Q: The target is a head-to-tail stopper protein, or possibly one domain of it: MTFPAQFDVQYEKYRAGAKNAHGNAVDAWDPPVPRKVIGWGPPQSSQPEPKLAGHDREVVDIEVMVPPDWTSGHRDRITLPGEGITQQIGGVESTAGNPFGWVPGHIINVRRVDG

The starting antibody Fv, with each chain numbered sequentially: VH: EVKLEESGGGLVQPGGSMKLSCAASGFDFDDYPYDWVRQSPEKGLEWVAEIGTEGDGGAIHYAESVKGRFTVSRDDSKSSVYLQMNSLRAEDTGIYYCSGRGLLYWGQGTLVTVSA VL: QVVLTQSPGIMSASPGEKVTITCSASSSVLLMYWFQQKPGTSPKLWIYSTSKLASGVPARFRGSGSGTSYSLTISRMEAEDAATYYCQQNRVSDRTFGGGTKLEIK

This is the structural model for those sequences.
């Protein structure tokens, strides 16, 4: 059983290794493309304490529930309705063994950009 | 140098079939989604189809006006995108563009004319 | 299907005039895109993510809006800005363009 991915979002793939005219590394993202997600909400597994994710243990603002075949990576961007631009922290997390993971899919941890 | 080059257009009778090709060079073809967009004087620009990357599950979507008649595909080994058009109608007449990377890259277009 | 209605369909502007082209969506969208097209050429991505200028686009261009109401503004018309402008929105399987605004120089 899969839950429907009903919500349109705008996804921007991060392109590592971009450089400016001075040879310094800069962040670069592709133009957005539409994708669908299952839903999103505040981090559930670590409340009331902040959820941390990724190699640098960044604070997670939002968990995004995505379909099982979803692929994305660290620093990719997702624009969510009502939440603005967010940036993925770490990789895609499996929901297997999650006591609240009755939704068949995966979790993406994101933080708000400039928030 | 990023380049998309469409081919395969021409004159076809109503009810006929035609296959368009889009050859890509100058970038990592496998990493991007592709779209077909057509243009006519009467309708302006009209999105036709999209095909995602393998990492996005190869998702394929069509405009309602072409669903069931058109098939988009890609061959990553040939850096090419294709549009198979069947049961063509006069309203399918237009310039067909191949576009990539979220409509950033565009080819020059290939003219398709459906006329008796 | 989201229908995009552009206004005006055709307009003329003198050099130095402020130009505003509007795009109204039949339902709310997240981001609006704008394309410039000159005769005999392919469309060019001009403004993406509502307000971000594509590479090489002059700073006199501005994109704005939210929800169902979006605009492209040229602060001071130049002869090279004469073109047809299309707005465009993205949803999965529902990517649509506006009907276009033909902008002419006077």
């Amino acid at each position: 059983m899969t839950f429907p991915a009903q919500f349109d979002v705008q996804y921007e793939k991060y392109r590592a290794g971009a450089k400016n005219a001075h040879g310094n590394a800069v962040d670069a993202w592709d133009p957005p493309v539409p994708r669908k997600v299952i839903g999103w909400g505040p981090p559930q597994s670590s409340q009331p304490e902040p959820k941390l994710a990724g190699h640098d243990r960044e604070v997670v603002d939002i968990e995004v529930m995505v379909p099982p075949d979803w692929t994305s990576g660290h620093r990719d961007r997702i624009t969510l309705p009502g939440e603005g631009i967010t940036q993925q922290i770490g990789g895609v997390e499996s929901t297997a063994g999650n006591p609240f993971g009755w939704v068949p899919g995966h979790i993406i941890n994101v933080r708000r950009v400039d928030g | 140098e990023v380049k998309l080059e469409e081919s395969g257009g021409g004159l076809v009778q109503p009810g006929g079939s035609m296959k368009l090709s889009c050859a890509a060079s100058g970038f990592d073809f496998d990493d991007y989604p592709y779209d077909w967009v057509r243009q006519s004087p009467e309708k302006g620009l009209e999105w036709v189809a999209e095909i995602g990357t393998e990492g996005d599950g190869g998702a394929i979507h069509y405009a309602e006006s072409v669903k069931g008649r058109f098939t988009v595909s890609r061959d990553d080994s040939k850096s090419s995108v294709y549009l198979q058009m069947n049961s063509l109608r006069a309203e399918d007449t237009g310039i067909y563009y191949c576009s990539g990377r979220g409509l950033l890259y565009w080819g020059q277009g290939t003219l398709v004319t459906v006329s008796a | 299907q989201v229908v995009l209605t552009q206004s005006p369909g055709i307009m003329s502007a003198s050099p130095g005039e402020k130009v505003t082209i509007t795009c109204s969506a039949s339902s709310s969208v997240l981001l609006m895109y704008w394309f410039q097209q000159k005769p005999g050429t392919s469309p060019k991505l001009w403004i993406y993510s509502t307000s971000k200028l594509a590479s090489g686009v002059p700073a006199r261009f501005r994109g704005s809006g939210s929800g169902t109401s979006y605009s492209l503004t040229i602060s001071r018309m130049e002869a090279e800005d004469a073109a047809t402008y299309y707005c465009q929105q993205n949803r999965v399987s529902d990517r649509t363009f506006g009907g276009g605004t033909k902008l002419e120089i006077k």

How does it sit?

A: Every structure and outcome here is computed, not measured. I label antibody residues heavy or light; unlabelled ones are the target's.

Light Leu30, Leu31 and Tyr33 in CDR-L1 cover Val9, Gln10, Pro32 and Pro81. In CDR-L3, light Asn90 and Val92 make backbone hydrogen bonds to Gln10 and Asp8 and lie against Pro34. Heavy Asp31 in CDR-H1 forms a salt bridge with Arg15, and heavy Arg101 in CDR-H3 forms one with Asp30.

Q: What does light L30F+L31R+Y33H do?

A: Computed binding drops sharply, and the Fv cannot be placed reliably. Both leucines lay against Gln10, which the tyrosine hydrogen-bonded. Added bulk and charge may disrupt this patch, but the three effects cannot be separated.

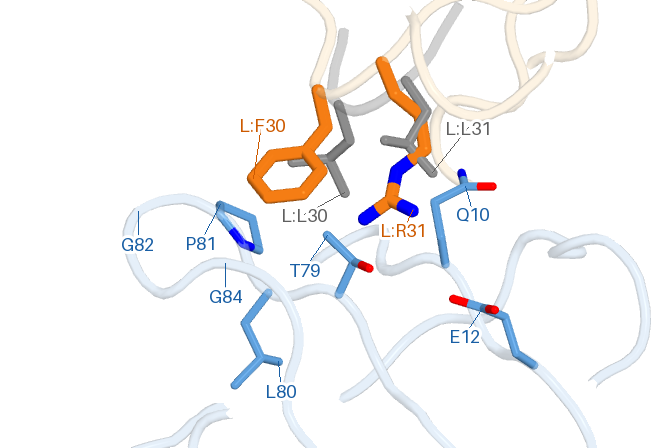
Light L30F+L31R overlaid on the earlier pose near Gln10 and Pro81, with old side chains gray, new ones orange and target residues blue. Each close-up shows one of several predicted models, with close polar atoms joined by dashes; the text counts only contacts that most of the models share.

Q: And heavy G57K with light L31I?

A: This is more likely to bind, by the model, and becomes the current lead. Heavy Lys57 in CDR-H2 just reaches Asp69, a complementary charge. Light Ile31 keeps the leucine's contacts with Gln10 and Pro32. Light Tyr33 moves its hydrogen bond from Gln10 to the Pro32 backbone, and light Leu45 meets Pro31. Either change could be responsible.

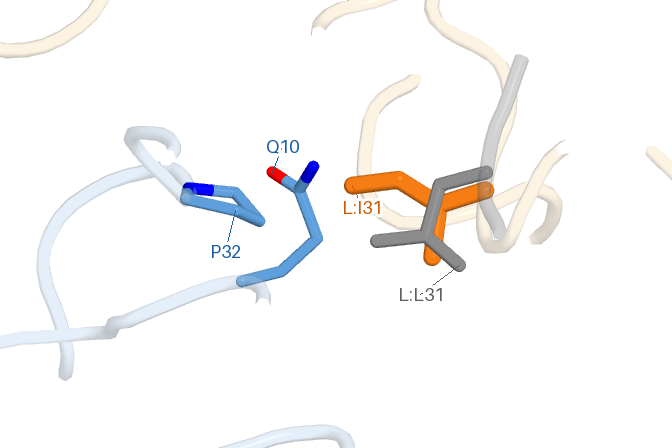
Light L31I beside Gln10 and Pro32.

Q: What about heavy Y32I+L104Y with light L30V?

A: It is far less likely to bind, by the model, with no dependable placement. Heavy Tyr32 rested on Arg15, heavy Leu104 on Pro31, and light Leu30 on Val9, Gln10 and Pro81. Reshaping all three plausibly spoils the fit.

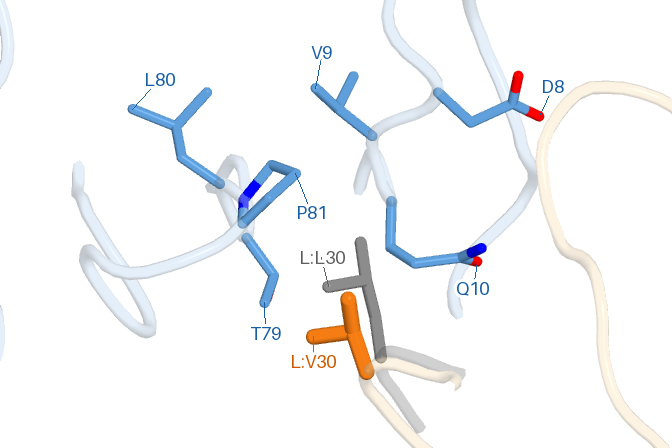
Light L30V overlaid on the earlier pose near Val9, Gln10 and Pro81.

Q: Heavy R101E+L104I with light L30R?

A: Computed binding falls steeply, leaving no trustworthy pose. Glutamate would repel Asp30, the former salt-bridge partner of heavy Arg101. Light Arg30 would bring charge to a largely nonpolar patch, while heavy Ile104 alters the shape facing Pro31.

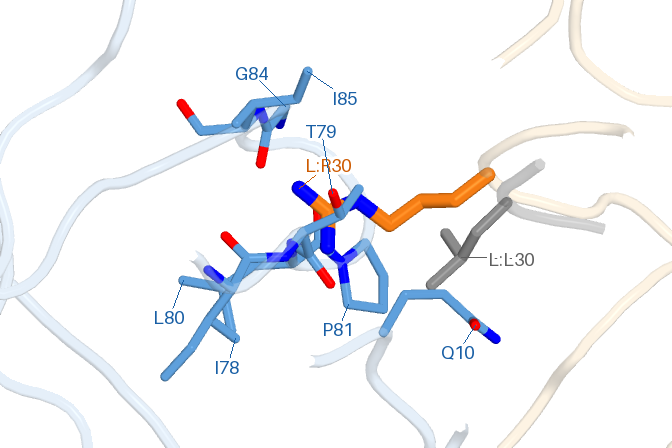
Light L30R overlaid on the earlier pose near Gln10, Thr79 and Pro81.

Q: How does heavy G55N with light Y33R fare?

A: Computed binding goes down. Light Arg33 keeps the hydrogen bond to the Pro32 backbone but loses the tyrosine's packing against Pro31 and Pro32, suggesting that the ring matters. Heavy Asn55 grazes only Thr71, where glycine also brushed Asp69.

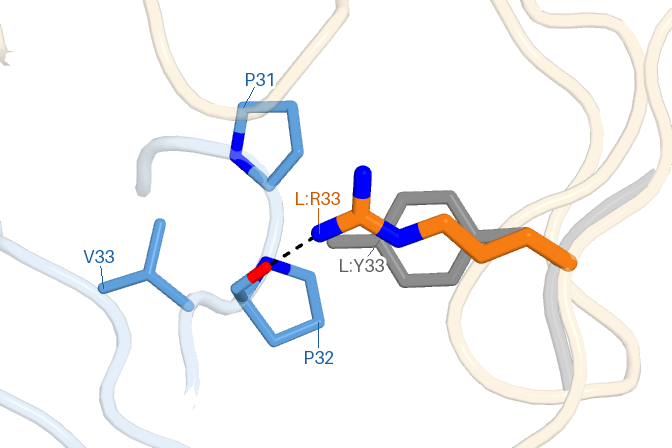
Light Y33R beside Pro31 and Pro32.

Q: Heavy R101Q with light I31Y?

A: By the model, this is much less likely to bind, and its position is uncertain. Neutral glutamine cannot form the salt bridge with Asp30, and tyrosine may be too large for the isoleucine's place between Gln10 and Pro32.

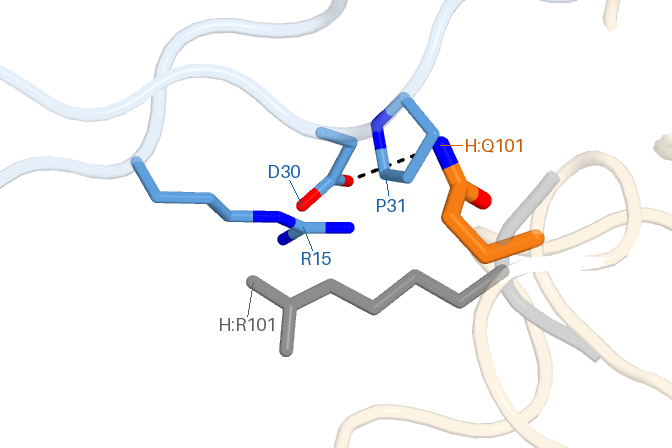
Heavy R101Q near Arg15 and Asp30.

Q: What happens with light I31T+Y48S?

A: Computed binding declines. Light Thr31 only skims Gln10 and leaves Pro32, while light Ser48, in the framework, loses the tyrosine's faint contact with Pro31. Light Tyr33 switches its hydrogen bond back to Gln10. The smaller, polar side chains probably leave the prolines less covered.

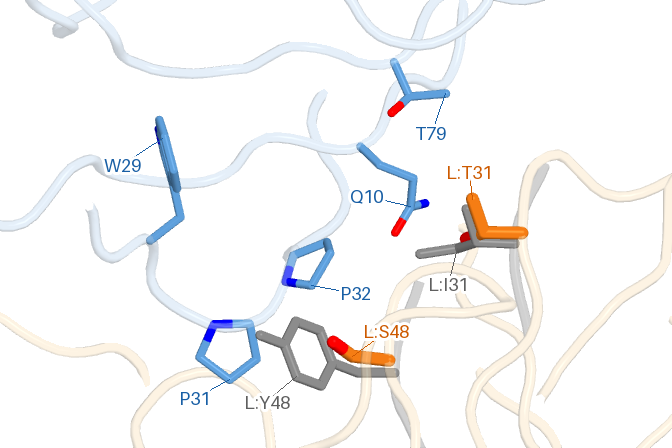
Light I31T+Y48S near Gln10, Pro31 and Pro32.

Q: And heavy D56F with light I31L+S49F?

A: Computed binding plunges, with no convincing pose. Heavy Phe56 cannot keep the aspartate's salt bridge to Arg35, and light Phe49 adds bulk where serine grazed Glu12 and Pro32. Light Leu31 was tolerated at the start, so the phenylalanines are likelier causes.

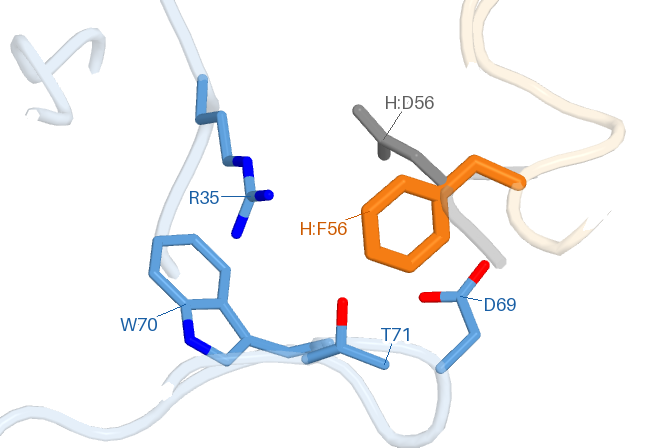
Heavy D56F overlaid on the earlier pose near Arg35 and Asp69.

Q: Heavy R101K with light Y33R?

A: This is far less likely to bind, by the model, and cannot be positioned with confidence. Light Y33R cost less when paired with heavy G55N, which points toward the lysine. It keeps the charge, but may lack arginine's reach and forked geometry for Asp30.

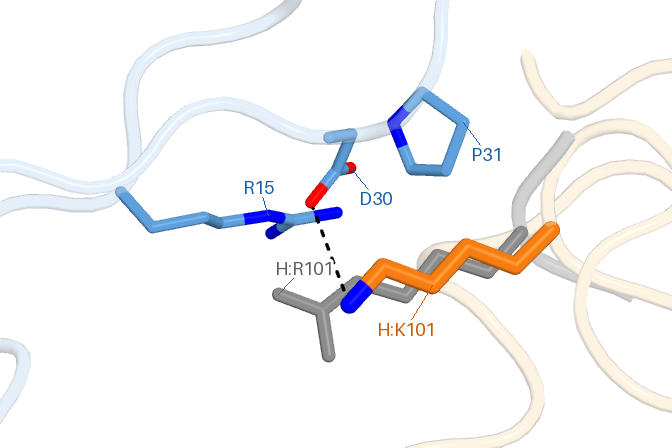
Heavy R101K near Arg15 and Asp30.

Q: What about heavy G52R+L103Y with light K52R?

A: Computed binding goes up, making this the current lead. Where glycine had no lasting contact, heavy Arg52 in CDR-H2 lies against Val33 and hydrogen-bonds to the Pro34 backbone, despite nearby Arg35. Heavy position 103 stays clear of the target, light position 52 remains a positive charge near Arg77, and heavy Leu104 leaves Pro31. Heavy Arg52 is a plausible contributor, though its effect is not isolated.

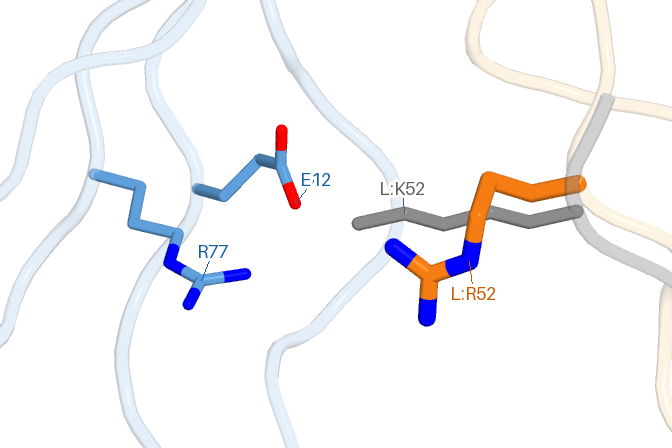
Light K52R near Glu12 and Arg77.

Q: Heavy R101Y with light I31Y+V92Y?

A: Computed binding drops a long way, and no reliable pose emerges. The salt bridge to Asp30 is no longer possible. Large rings also replace compact side chains at light 31, against Gln10 and Pro32, and light 92, against Pro34, Arg35 and Lys36, perhaps crowding both sites.

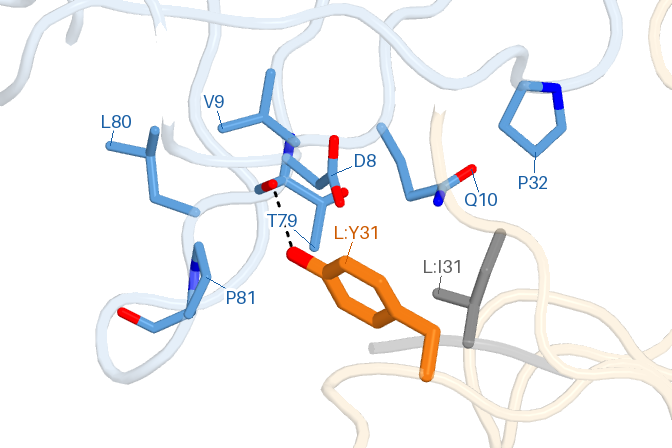
Light I31Y near Gln10 and Pro32.

Q: How about heavy D31E+Y32R with light L30I?

A: It is less likely to bind, by the model. Heavy Glu31 keeps the salt bridge to Arg15 but loses the backbone hydrogen bond, and heavy Arg32 swaps ring packing for a like charge beside that arginine. Light Ile30 keeps all the leucine's partners, so the trouble probably lies around Arg15.

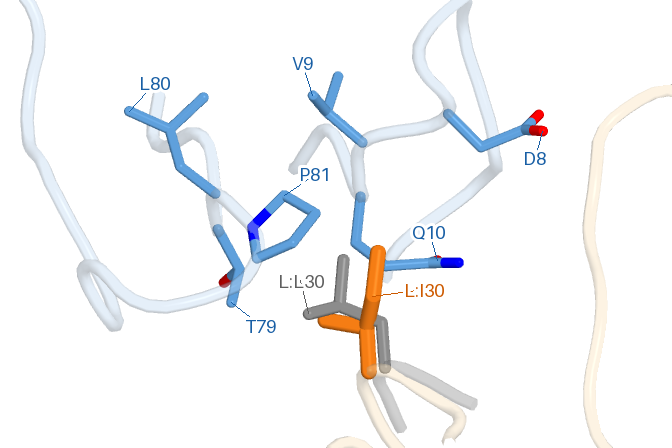
Light L30I beside Val9, Gln10, Thr79 and Pro81.

Q: Light Y48W+R95G?

A: Computed binding decreases. Light Trp48 keeps Pro31 and Pro32 and adds Asp30, while light Ser49 gains a hydrogen bond to Glu12. But light Gly95 in CDR-L3 loses the arginine's packing against Pro34, which may outweigh those gains.

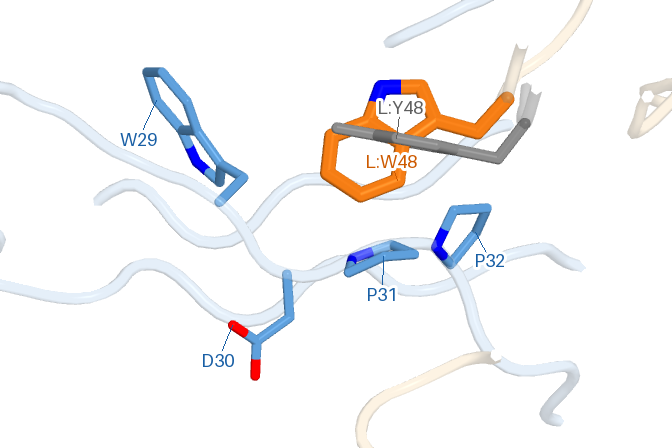
Light Y48W beside Asp30, Pro31 and Pro32.

Q: And light Y48W with heavy G55S?

A: Computed binding holds about level, and the current lead stays. Heavy Ser55 keeps the backbone hydrogen bond to Thr71, tryptophan covers the same prolines as tyrosine, and light Ser49 again bonds to Glu12. Tryptophan seems tolerated, which implicates light R95G in the previous round.

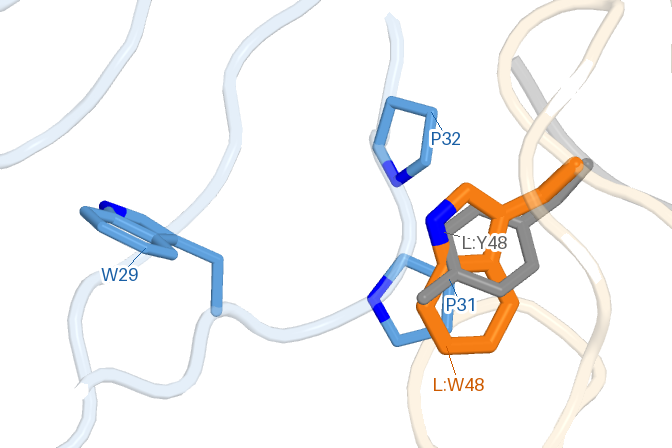
Light Y48W beside Pro31 and Pro32.

Q: Heavy G55S+D56R?

A: This is about as likely to bind, by the model, so it is not adopted. Yet the bond to Thr71 and the salt bridge to Arg35 both go, as do heavy Arg52's contacts with Val33 and Pro34. The contacts do not explain the level result, which cautions against treating any of them as essential.

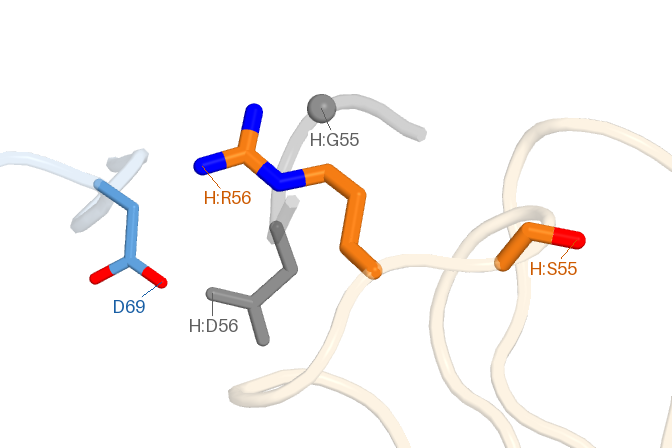
Heavy G55S+D56R near Asp69, with the old binder overlaid on the new pose.

Q: What does light L30F+Y48W+V92M do?

A: Computed binding goes down. Light Phe30 adds contact with Asp8, light Trp48 keeps both prolines, and heavy Leu104 regains Pro31. However, light Met92 loses the backbone hydrogen bond to Asp8, light Ile31 leaves Pro32, and light Tyr33 loses its bond there. The larger side chains at light 30 and 92 may nudge the loops out of place.

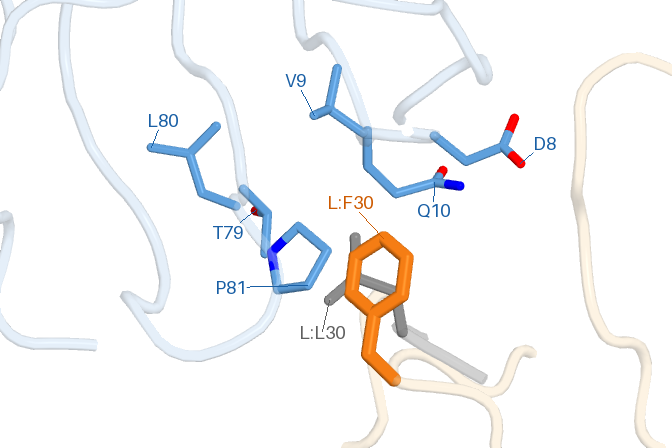
Light L30F beside Asp8, Val9, Gln10 and Pro81.

Q: Which design is best overall?

A: The one carrying heavy G52R+G57K+L103Y and light L31I+K52R. It is far more likely to bind than the start, by the model, though its interface is predicted with only moderate confidence.

Its sequence: VH: EVKLEESGGGLVQPGGSMKLSCAASGFDFDDYPYDWVRQSPEKGLEWVAEIRTEGDKGAIHYAESVKGRFTVSRDDSKSSVYLQMNSLRAEDTGIYYCSGRGYLYWGQGTLVTVSA VL: QVVLTQSPGIMSASPGEKVTITCSASSSVLIMYWFQQKPGTSPKLWIYSTSRLASGVPARFRGSGSGTSYSLTISRMEAEDAATYYCQQNRVSDRTFGGGTKLEIK

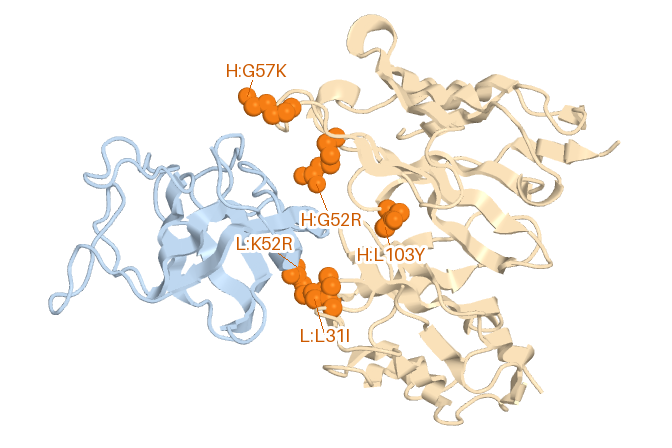
The whole final complex, with the target pale blue, the binder pale orange and side chains that differ from the start as orange spheres.

Q: So what does this target want from a binder?

A: The predictions favor close cover of Val9, Gln10 and the prolines at 31, 32, 34 and 81. That means leucine at light 30, isoleucine at light 31, tyrosine at light 33 and an aromatic ring at light 48. Light Asn90 and Val92 supply backbone hydrogen bonds, and the long side chain of light Arg95 covers Pro34.

On the heavy chain, they favor Asp31 and Tyr32 against the target's Arg15, and Arg101 against its Asp30. Every variant replacing heavy Arg101 fares far worse in the model, although each has other changes too. Heavy Arg52 and Lys57 arrive with computed gains, but neither is tested alone, and heavy 55 and 56 tolerate some substitution.

The predictions argue against bulky or charged side chains at light 30 and 31, stripping cover from the prolines, and adding positive charge beside the target's Arg15.